Between two prolines, on a loop of the target, sat a tryptophan: a broad aromatic surface of the kind antibodies often grip. The target was a reactive intermediate/imine deaminase from Actinomycetes, one of a family of enzymes that clear reactive imines before they damage other proteins. The binder was an antibody Fv, with a heavy chain (HC) and a light chain (LC). Nothing here was tested at the bench: the structures and the effects on binding were all computed.

The target sequence: MSISDGPLFPPAVRAGEFVYVSGQASVDETGAIVPGTFAEEMHRSIENVRRVLEAKGLTLSDVVKVNAYVHDPADLAEYNRLYPTYFPWPRPARTTITSCLTDAIKFELDVVAHPSRR
The starting antibody: VH: EVQLVESGGGLVQPGGSLRLSCAASGFTFSRYHFSWVRQAPGKGPEWVANIYAGRGYKHYVDSVKGRFTISRDNAKNSLYLQMNSLRAEDTAVYYCARLSQTPLHWDYWGQGTLVTVSS VL: DIQMTQSPSSLSASVGDRVTVTCRASEFNGALTNWYQQKPGKAPKVLIYATSILQSGVPSRFSGSGSGTDFTLTISSLQPEDFATYYCQQVDQEIFTFGQGTKLEIK

Co-folded model of the target and the binder:
Amino acid sequence: MSISDGPLFPPAVRAGEFVYVSGQASVDETGAIVPGTFAEEMHRSIENVRRVLEAKGLTLSDVVKVNAYVHDPADLAEYNRLYPTYFPWPRPARTTITSCLTDAIKFELDVVAHPSRR
Amino acid sequence: EVQLVESGGGLVQPGGSLRLSCAASGFTFSRYHFSWVRQAPGKGPEWVANIYAGRGYKHYVDSVKGRFTISRDNAKNSLYLQMNSLRAEDTAVYYCARLSQTPLHWDYWGQGTLVTVSS
Amino acid sequence: DIQMTQSPSSLSASVGDRVTVTCRASEFNGALTNWYQQKPGKAPKVLIYATSILQSGVPSRFSGSGSGTDFTLTISSLQPEDFATYYCQQVDQEIFTFGQGTKLEIK
């Protein structure tokens, strides 16, 4: 049961040159949960981050901090194996926390991004 | 439109050197990662090297380490491969390719430049 | 390093046929599989990435699936322009590995 009729938070907030992206999970364009394998949920969550960054003129290569949330610690090996295919280099600072999501979601992340110097 | 155009291939003797170039256009070059991927006649492709955006971290297939150097010049929208101590098994068409990270895959490729290493 | 083995090495099929190409990784690694199409004299072109995601501009008759060590590319209704060689590819620990290819010939 919703307490409010509007979103509680924006997809991202710009503060100075930094862009702070709210937690993104495996959801479709309507916000409905799309369950899948760990890999599928990780992909969709990161793709949702990419879309939020794109709206701010940024890409995944502009990410400087990743906060990752992995529901089942048994997925940590797969998470670490897939992670470099999304954040290969330059590697952002990273924090990973387990056992922190509902049973409906296998993976979520939030990021901080900063435009790269050219 | 995204374009990648390789040049600098040719015939070289074993032990020789070549420098390959790749000119890019149609996108912001400095924000993207790139690879060289080669393909020997009658064979499948083989990844050779990556260079990443930002600080330019580089990574190579074992068979070319110490002999090949990937580099980029963001001001010239250009990617390079310096190939030294060339061997017959380096004979291939060399492609430059743009490396996407959603996850890692090559979304655009050049037409390639032929390198032939023969006496 | 992971080896990728494709089956079949070659096949002939008619326009309208359903075609399936398989790719097997030598051991389980959790990695996703990409698929590339290469026509004679041309560079490879990505069709599918992340095992099942269709690249923009690629016809919907192409699809990918799989998990573990076994991955497939399916063409639901073969068209004359689909004559090509198809390669699977994975990234594992920043090493990029291609299968040996499947050559598709149109009868």

Residues were numbered sequentially along each chain, not by an antibody scheme. The tryptophan was W89 of the target, flanked by P88 and P90. Nearby helices supplied L82, P84, T85 and Y86, along with H43, E47 and R50, while R81, R91 and R118 made much of the surroundings positively charged. In the starting model, HC Y52 and HC Y57 lay against W89, HC L104 rested on T85 and P88, and LC E94 formed a salt bridge with R91. This antibody was the first baseline. Each variant was compared with the best design so far, and replaced it only if it was predicted to be better.

The first variant carried one substitution in CDR-L1, LC L32I. The leucine had packed against the target's L82. The reading of LC L32I was probably a loss in affinity, and a large one, so the baseline stayed. The model gave no reliable placement for I32, and the contacts did not explain the result, since leucine and isoleucine are both greasy and equal in size.

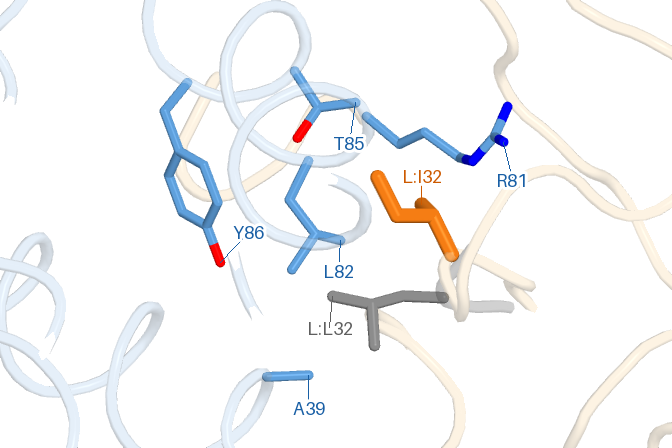
Close-up of LC L32I, with the old side chain gray, the new one orange, and target residues A39, R81, L82, T85 and Y86 blue. The close-ups each come from a single predicted structure, whose polar contacts are dashed; the discussion ignores those that don't recur across predictions.

Next came HC S30P, in CDR-H1. The serine had made only slight contact with the target's R118. The HC S30P variant was predicted to engage the target about as strongly as the baseline did, and it was not carried forward. P30 made no lasting contact with the target. Probably little changed because the serine had contributed little.

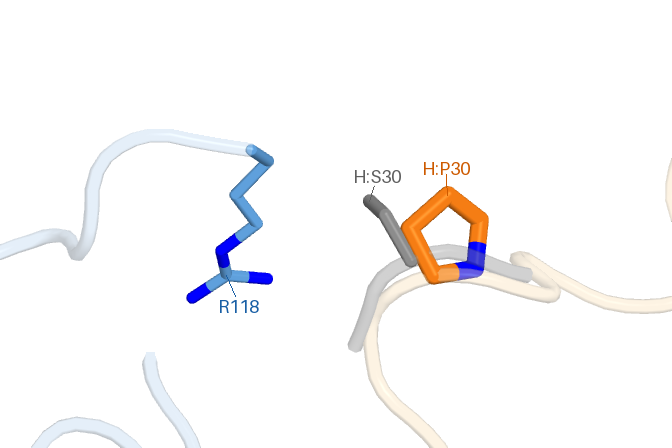
Close-up of HC S30P beside target residue R118.

Two neighbors in CDR-H3 were then replaced together, HC T102K and HC P103G. T102 had packed on the target's R50, and P103 on its T85 and Y86. Due to the pair, the interaction was predicted to be severely undermined, and the baseline stood. Neither new residue could be placed with confidence. A lysine near R50 would bring like charges together, which may have contributed, but the pair did not show which substitution did the harm.

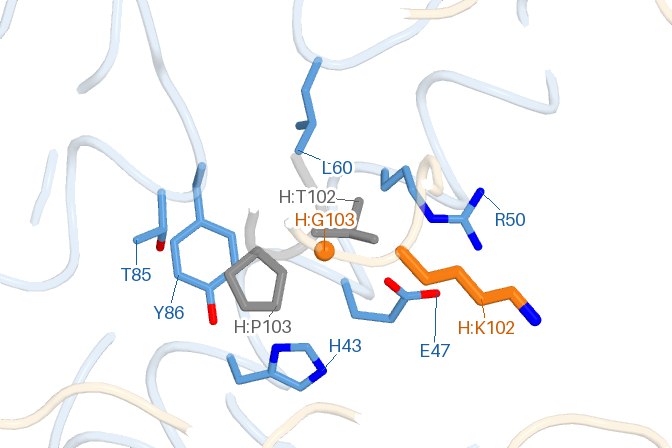
Close-up of HC T102K and HC P103G, with target residues H43, E47, R50, L60, T85 and Y86.

In CDR-H2, HC G54A added a single methyl group to a glycine that had no steady contact with the target. The reading of HC G54A was probably a gain in affinity, and the variant became the new baseline. A54 now packed on the target's P90. A small nonpolar side chain against a proline is a plausible source of the gain.

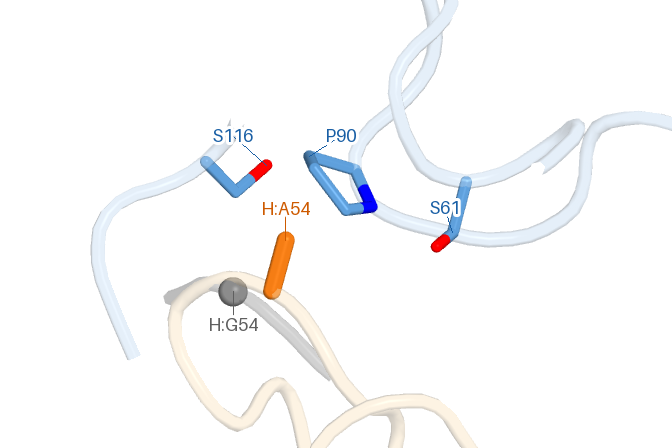
Close-up of HC G54A, with target residues S61, P90 and S116.

Three substitutions followed together: HC R31H in CDR-H1, HC T102V in CDR-H3 and LC D92Y in CDR-L3. In the baseline, the side chain of R31 hydrogen-bonded to the backbone of the target's G57 and packed on T59. T102 packed on R50, and D92 only grazed R81. The triple variant was predicted to engage the target more strongly than the baseline did, and it was carried forward. H31 kept the contact with T59 but not the hydrogen bond, and Y92 had no steady contact. V102 reached E47, R50 and Y86, while the unchanged HC Y57 gained P90. The wider nonpolar contact of V102 may have helped, though the three effects could not be separated.

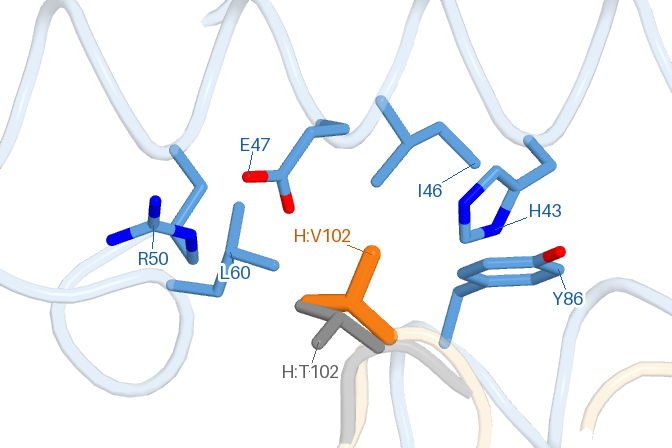
Close-up of HC T102V, with target residues H43, I46, E47, R50, L60 and Y86.

HC P103R then changed one residue in CDR-H3. The proline had packed on the target's T85 and Y86. Due to HC P103R, the interaction was predicted to be badly undermined, and the baseline was kept. The arginine had no dependable position in the model. A long, charged side chain was probably a poor replacement for a compact, nonpolar one.

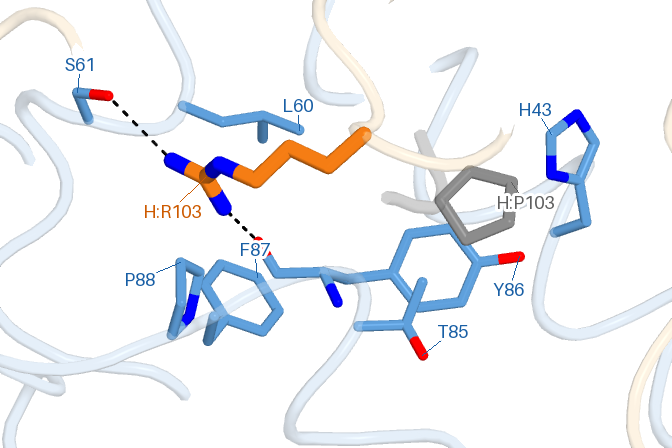
Close-up of HC P103R, with target residues H43, L60, S61, T85, Y86, F87 and P88.

The next variant paired HC L104N, in CDR-H3, with LC F28Q, in CDR-L1. L104 had packed on the target's T85 and P88 and shared a backbone-to-backbone hydrogen bond with T85, while F28 had packed on R81. The reading of this pair was probably a plain loss in affinity, and the baseline did not change. The whole pose shifted. N104 moved to H43, Q28 lost steady contact, and HC Q101 gained a hydrogen bond to R50 but left L60. Two polar side chains had replaced two greasy ones, which may account for the loss, but the share of each was unknown.

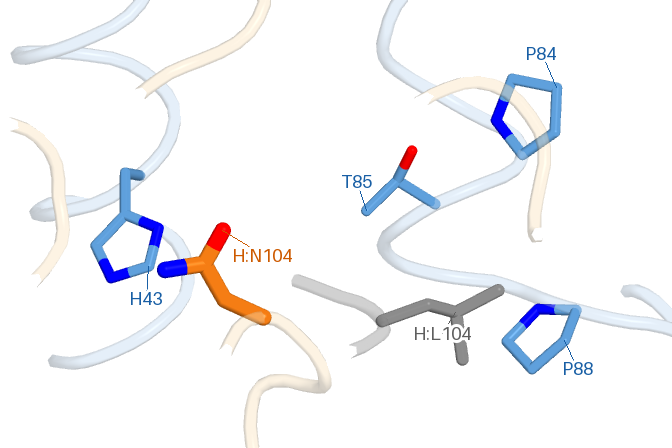
Close-up of HC L104N, with target residues H43, P84, T85 and P88.

Three heavy-chain substitutions came next: Y52F in CDR-H2, with Q101Y and L104I in CDR-H3. Y52 had packed on the target's P88 and W89. Q101 had packed on L60 and P88, with its side chain hydrogen-bonded to the backbone of Y86, and L104 had held T85 and P88 as before. The triple variant was predicted to engage the target far less strongly than the baseline did, so it was set aside. None of the three new side chains had a trustworthy position. Tyrosine is much bulkier than glutamine and may have crowded the site at 101, but the other two changes could equally have mattered.

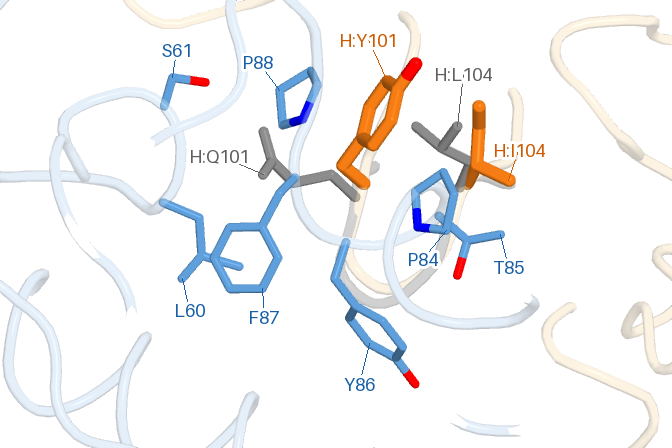
Close-up of HC Q101Y and HC L104I, with target residues L60, S61, P84, T85, Y86, F87 and P88.

LC L32I then returned, this time with LC E94L in CDR-L3. L32 still packed on the target's L82. E94 packed on W89, hydrogen-bonded to it and formed a salt bridge with R91. Due to the two substitutions, the interaction was predicted to be reinforced, and the variant became the baseline. I32 now touched both L82 and T85. L94 gave up the salt bridge and packed on P84, P88 and W89, while HC R55 lost its contact with P90. Greasy contact with the prolines and tryptophan may have outweighed the lost charge pairing. Isoleucine had fared badly alone in the starting design, so its effect seemed to depend on its surroundings.

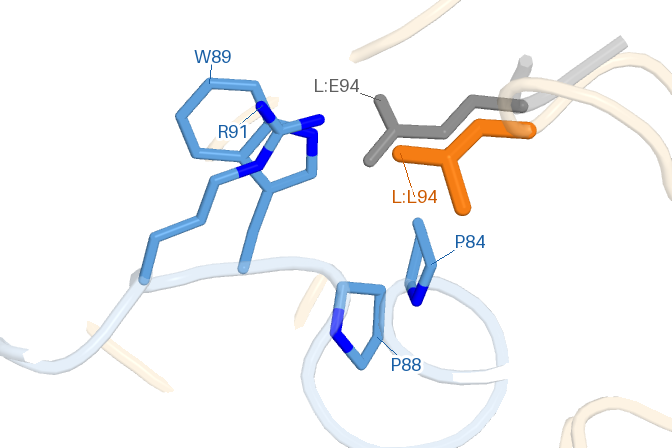
Close-up of LC E94L, with target residues P84, P88, W89 and R91.

HC Y57H, in CDR-H2, was joined by LC S52M, in CDR-L2. Y57 had packed on the target's W89 and P90, and S52 had lightly touched E40. The reading of this pair was probably no real difference, and the baseline remained. H57 kept W89 but lost P90, while M52 packed on E40. A small loss and a small gain may have canceled out.

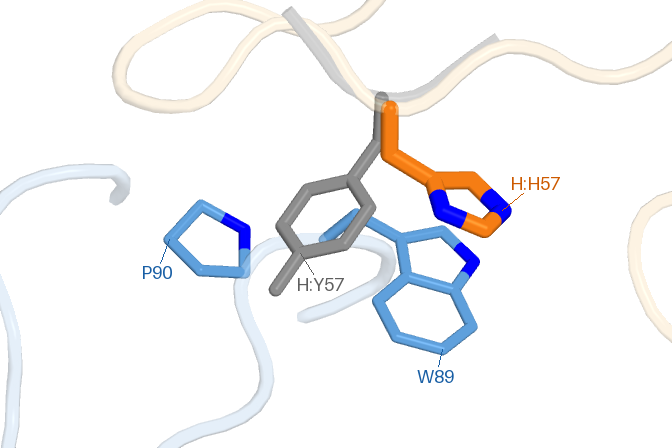
Close-up of HC Y57H, with target residues W89 and P90.

HC L104N was tried again, now with LC V91N in CDR-L3. L104 still held the target's T85 and P88, and V91 packed on T85. The double variant was predicted to engage the target far less strongly than the baseline did, and it was dropped. Neither asparagine settled into a credible position. Both changes put a polar group where a greasy one had met T85, a likely but unseparated cause.

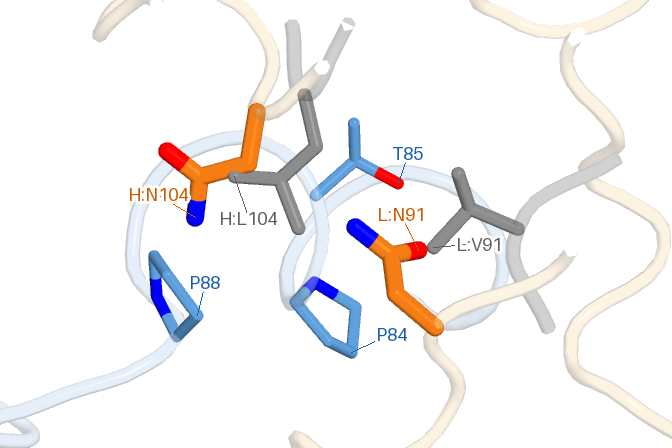
Close-up of HC L104N and LC V91N, with target residues P84, T85 and P88.

LC I53F, in CDR-L2, was made alone. The isoleucine had packed on the target's H43. Due to LC I53F, the interaction was predicted to be essentially undisturbed, so the baseline was retained. F53 spread over E40, H43 and R44, and LC Y49 also came to rest on H43. Why this added contact brought no predicted gain was not clear.

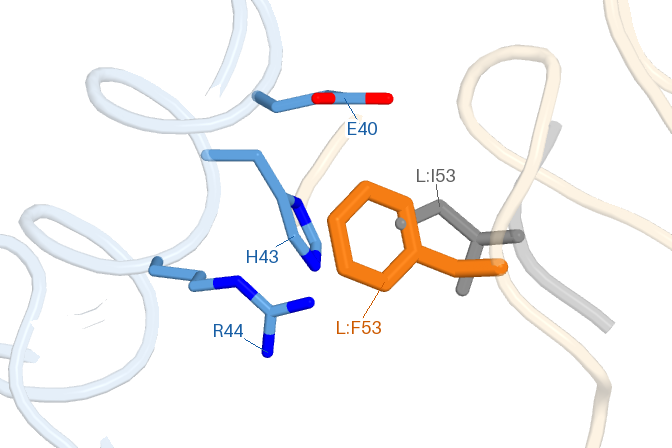
Close-up of LC I53F, with target residues E40, H43 and R44.

The same LC I53F was then combined with HC P103G and with LC Y49H, a framework change. P103 had packed on the target's T85 and Y86, Y49 had brushed H43, and I53 had packed on H43. The reading of this trio was probably a gain in affinity, and it became the new baseline. F53 again covered E40, H43 and R44, while G103 and H49 made only slight contacts. HC Q101 moved onto R50, giving up L60 and its hydrogen bond to the backbone of Y86. HC L104 lost its backbone hydrogen bond with T85, LC I32 gained Y86, and LC A50 gained H43. Since I53F had been neutral alone, the gain probably needed one or both of its partners. Glycine may have let the loop resettle.

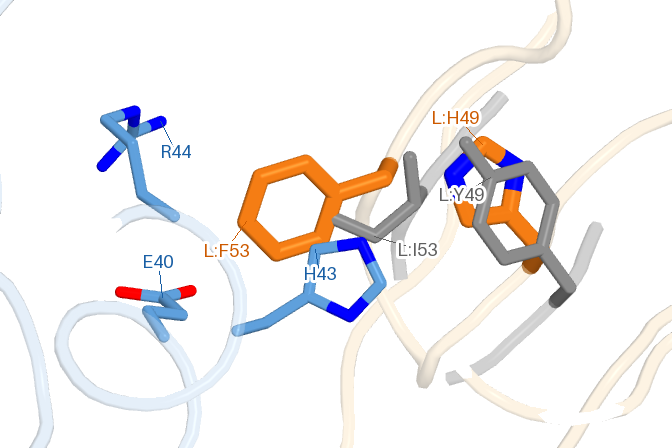
Close-up of LC I53F and LC Y49H, with target residues E40, H43 and R44.

Another trio enlarged three side chains: HC G103M in CDR-H3, LC I32F in CDR-L1 and LC A50M in CDR-L2. G103 had barely met the target's T85 and Y86, I32 had packed on L82, T85 and Y86, and A50 had packed on H43. The variant was predicted to engage the target far less strongly than the baseline did, and the baseline held. No new side chain could be positioned reliably. Added bulk in a closely fitted region is a reasonable suspicion, though not one that can be pinned to a single residue.

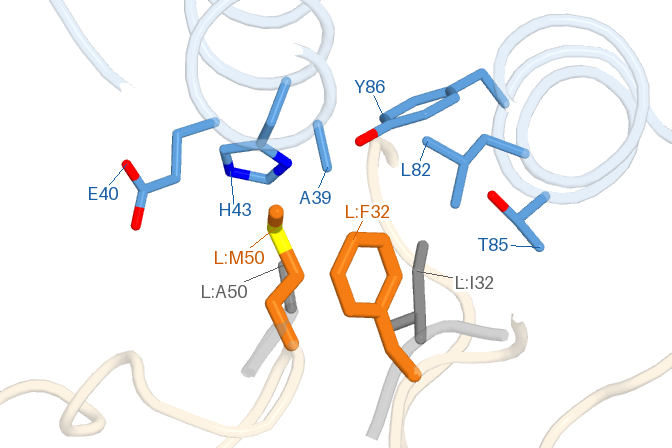
Close-up of LC I32F and LC A50M, with target residues A39, E40, H43, L82, T85 and Y86.

The best design overall was therefore the one that had gained HC P103G, LC Y49H and LC I53F. It also carried HC R31H, G54A and T102V, and LC L32I, D92Y and E94L. It was predicted to bind far more strongly than the starting antibody, with a confidently modeled interface.

The final antibody: VH: EVQLVESGGGLVQPGGSLRLSCAASGFTFSHYHFSWVRQAPGKGPEWVANIYAARGYKHYVDSVKGRFTISRDNAKNSLYLQMNSLRAEDTAVYYCARLSQVGLHWDYWGQGTLVTVSS VL: DIQMTQSPSSLSASVGDRVTVTCRASEFNGAITNWYQQKPGKAPKVLIHATSFLQSGVPSRFSGSGSGTDFTLTISSLQPEDFATYYCQQVYQLIFTFGQGTKLEIK

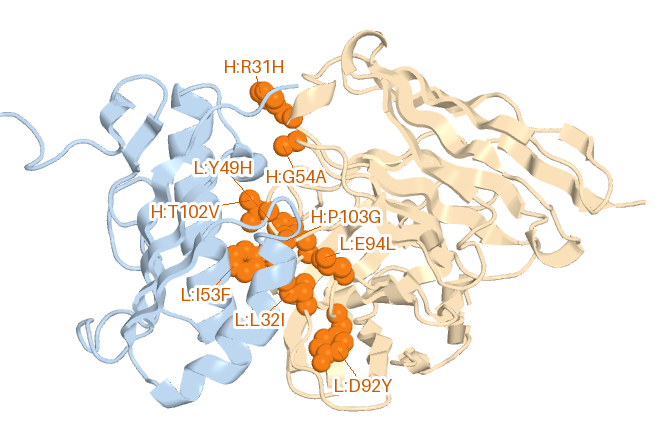
The whole final complex, with the target pale blue, the binder pale orange, and the side chains that differ from the start shown as orange spheres.

For this target, the predictions favored a largely nonpolar grip on the P88, W89 and P90 loop and the neighboring T85 and Y86. HC Y52 and Y57 covered the tryptophan, although histidine at 57 was tolerated alongside LC S52M. HC A54 offered a small nonpolar contact to P90, and LC L94 added a greasy one at P88. HC L104 looked worth keeping: every variant that replaced it lost, though always with other changes present. LC V91 is best left nonpolar on similar evidence, from one paired variant.

Around R50, the predictions favored a small, uncharged side chain at HC 102. Valine was in a winning trio and lysine in a losing pair, whose other member, P103G, later appeared in a gain. At HC 103, compact residues fit the results best: proline and glycine both served, arginine alone failed badly, and methionine failed in company. In the light chain, isoleucine at 32 was favored only in the later designs, and phenylalanine there belonged to a losing trio. An aromatic residue at 53 covered E40, H43 and R44, but brought no predicted gain alone.

The main things to avoid, as far as these predictions go, are positive charge facing R50, long side chains at HC 103, and polar replacements where leucine or valine meets T85. A salt bridge was not always worth preserving: the one from LC E94 to R91 was given up in a variant predicted to be better.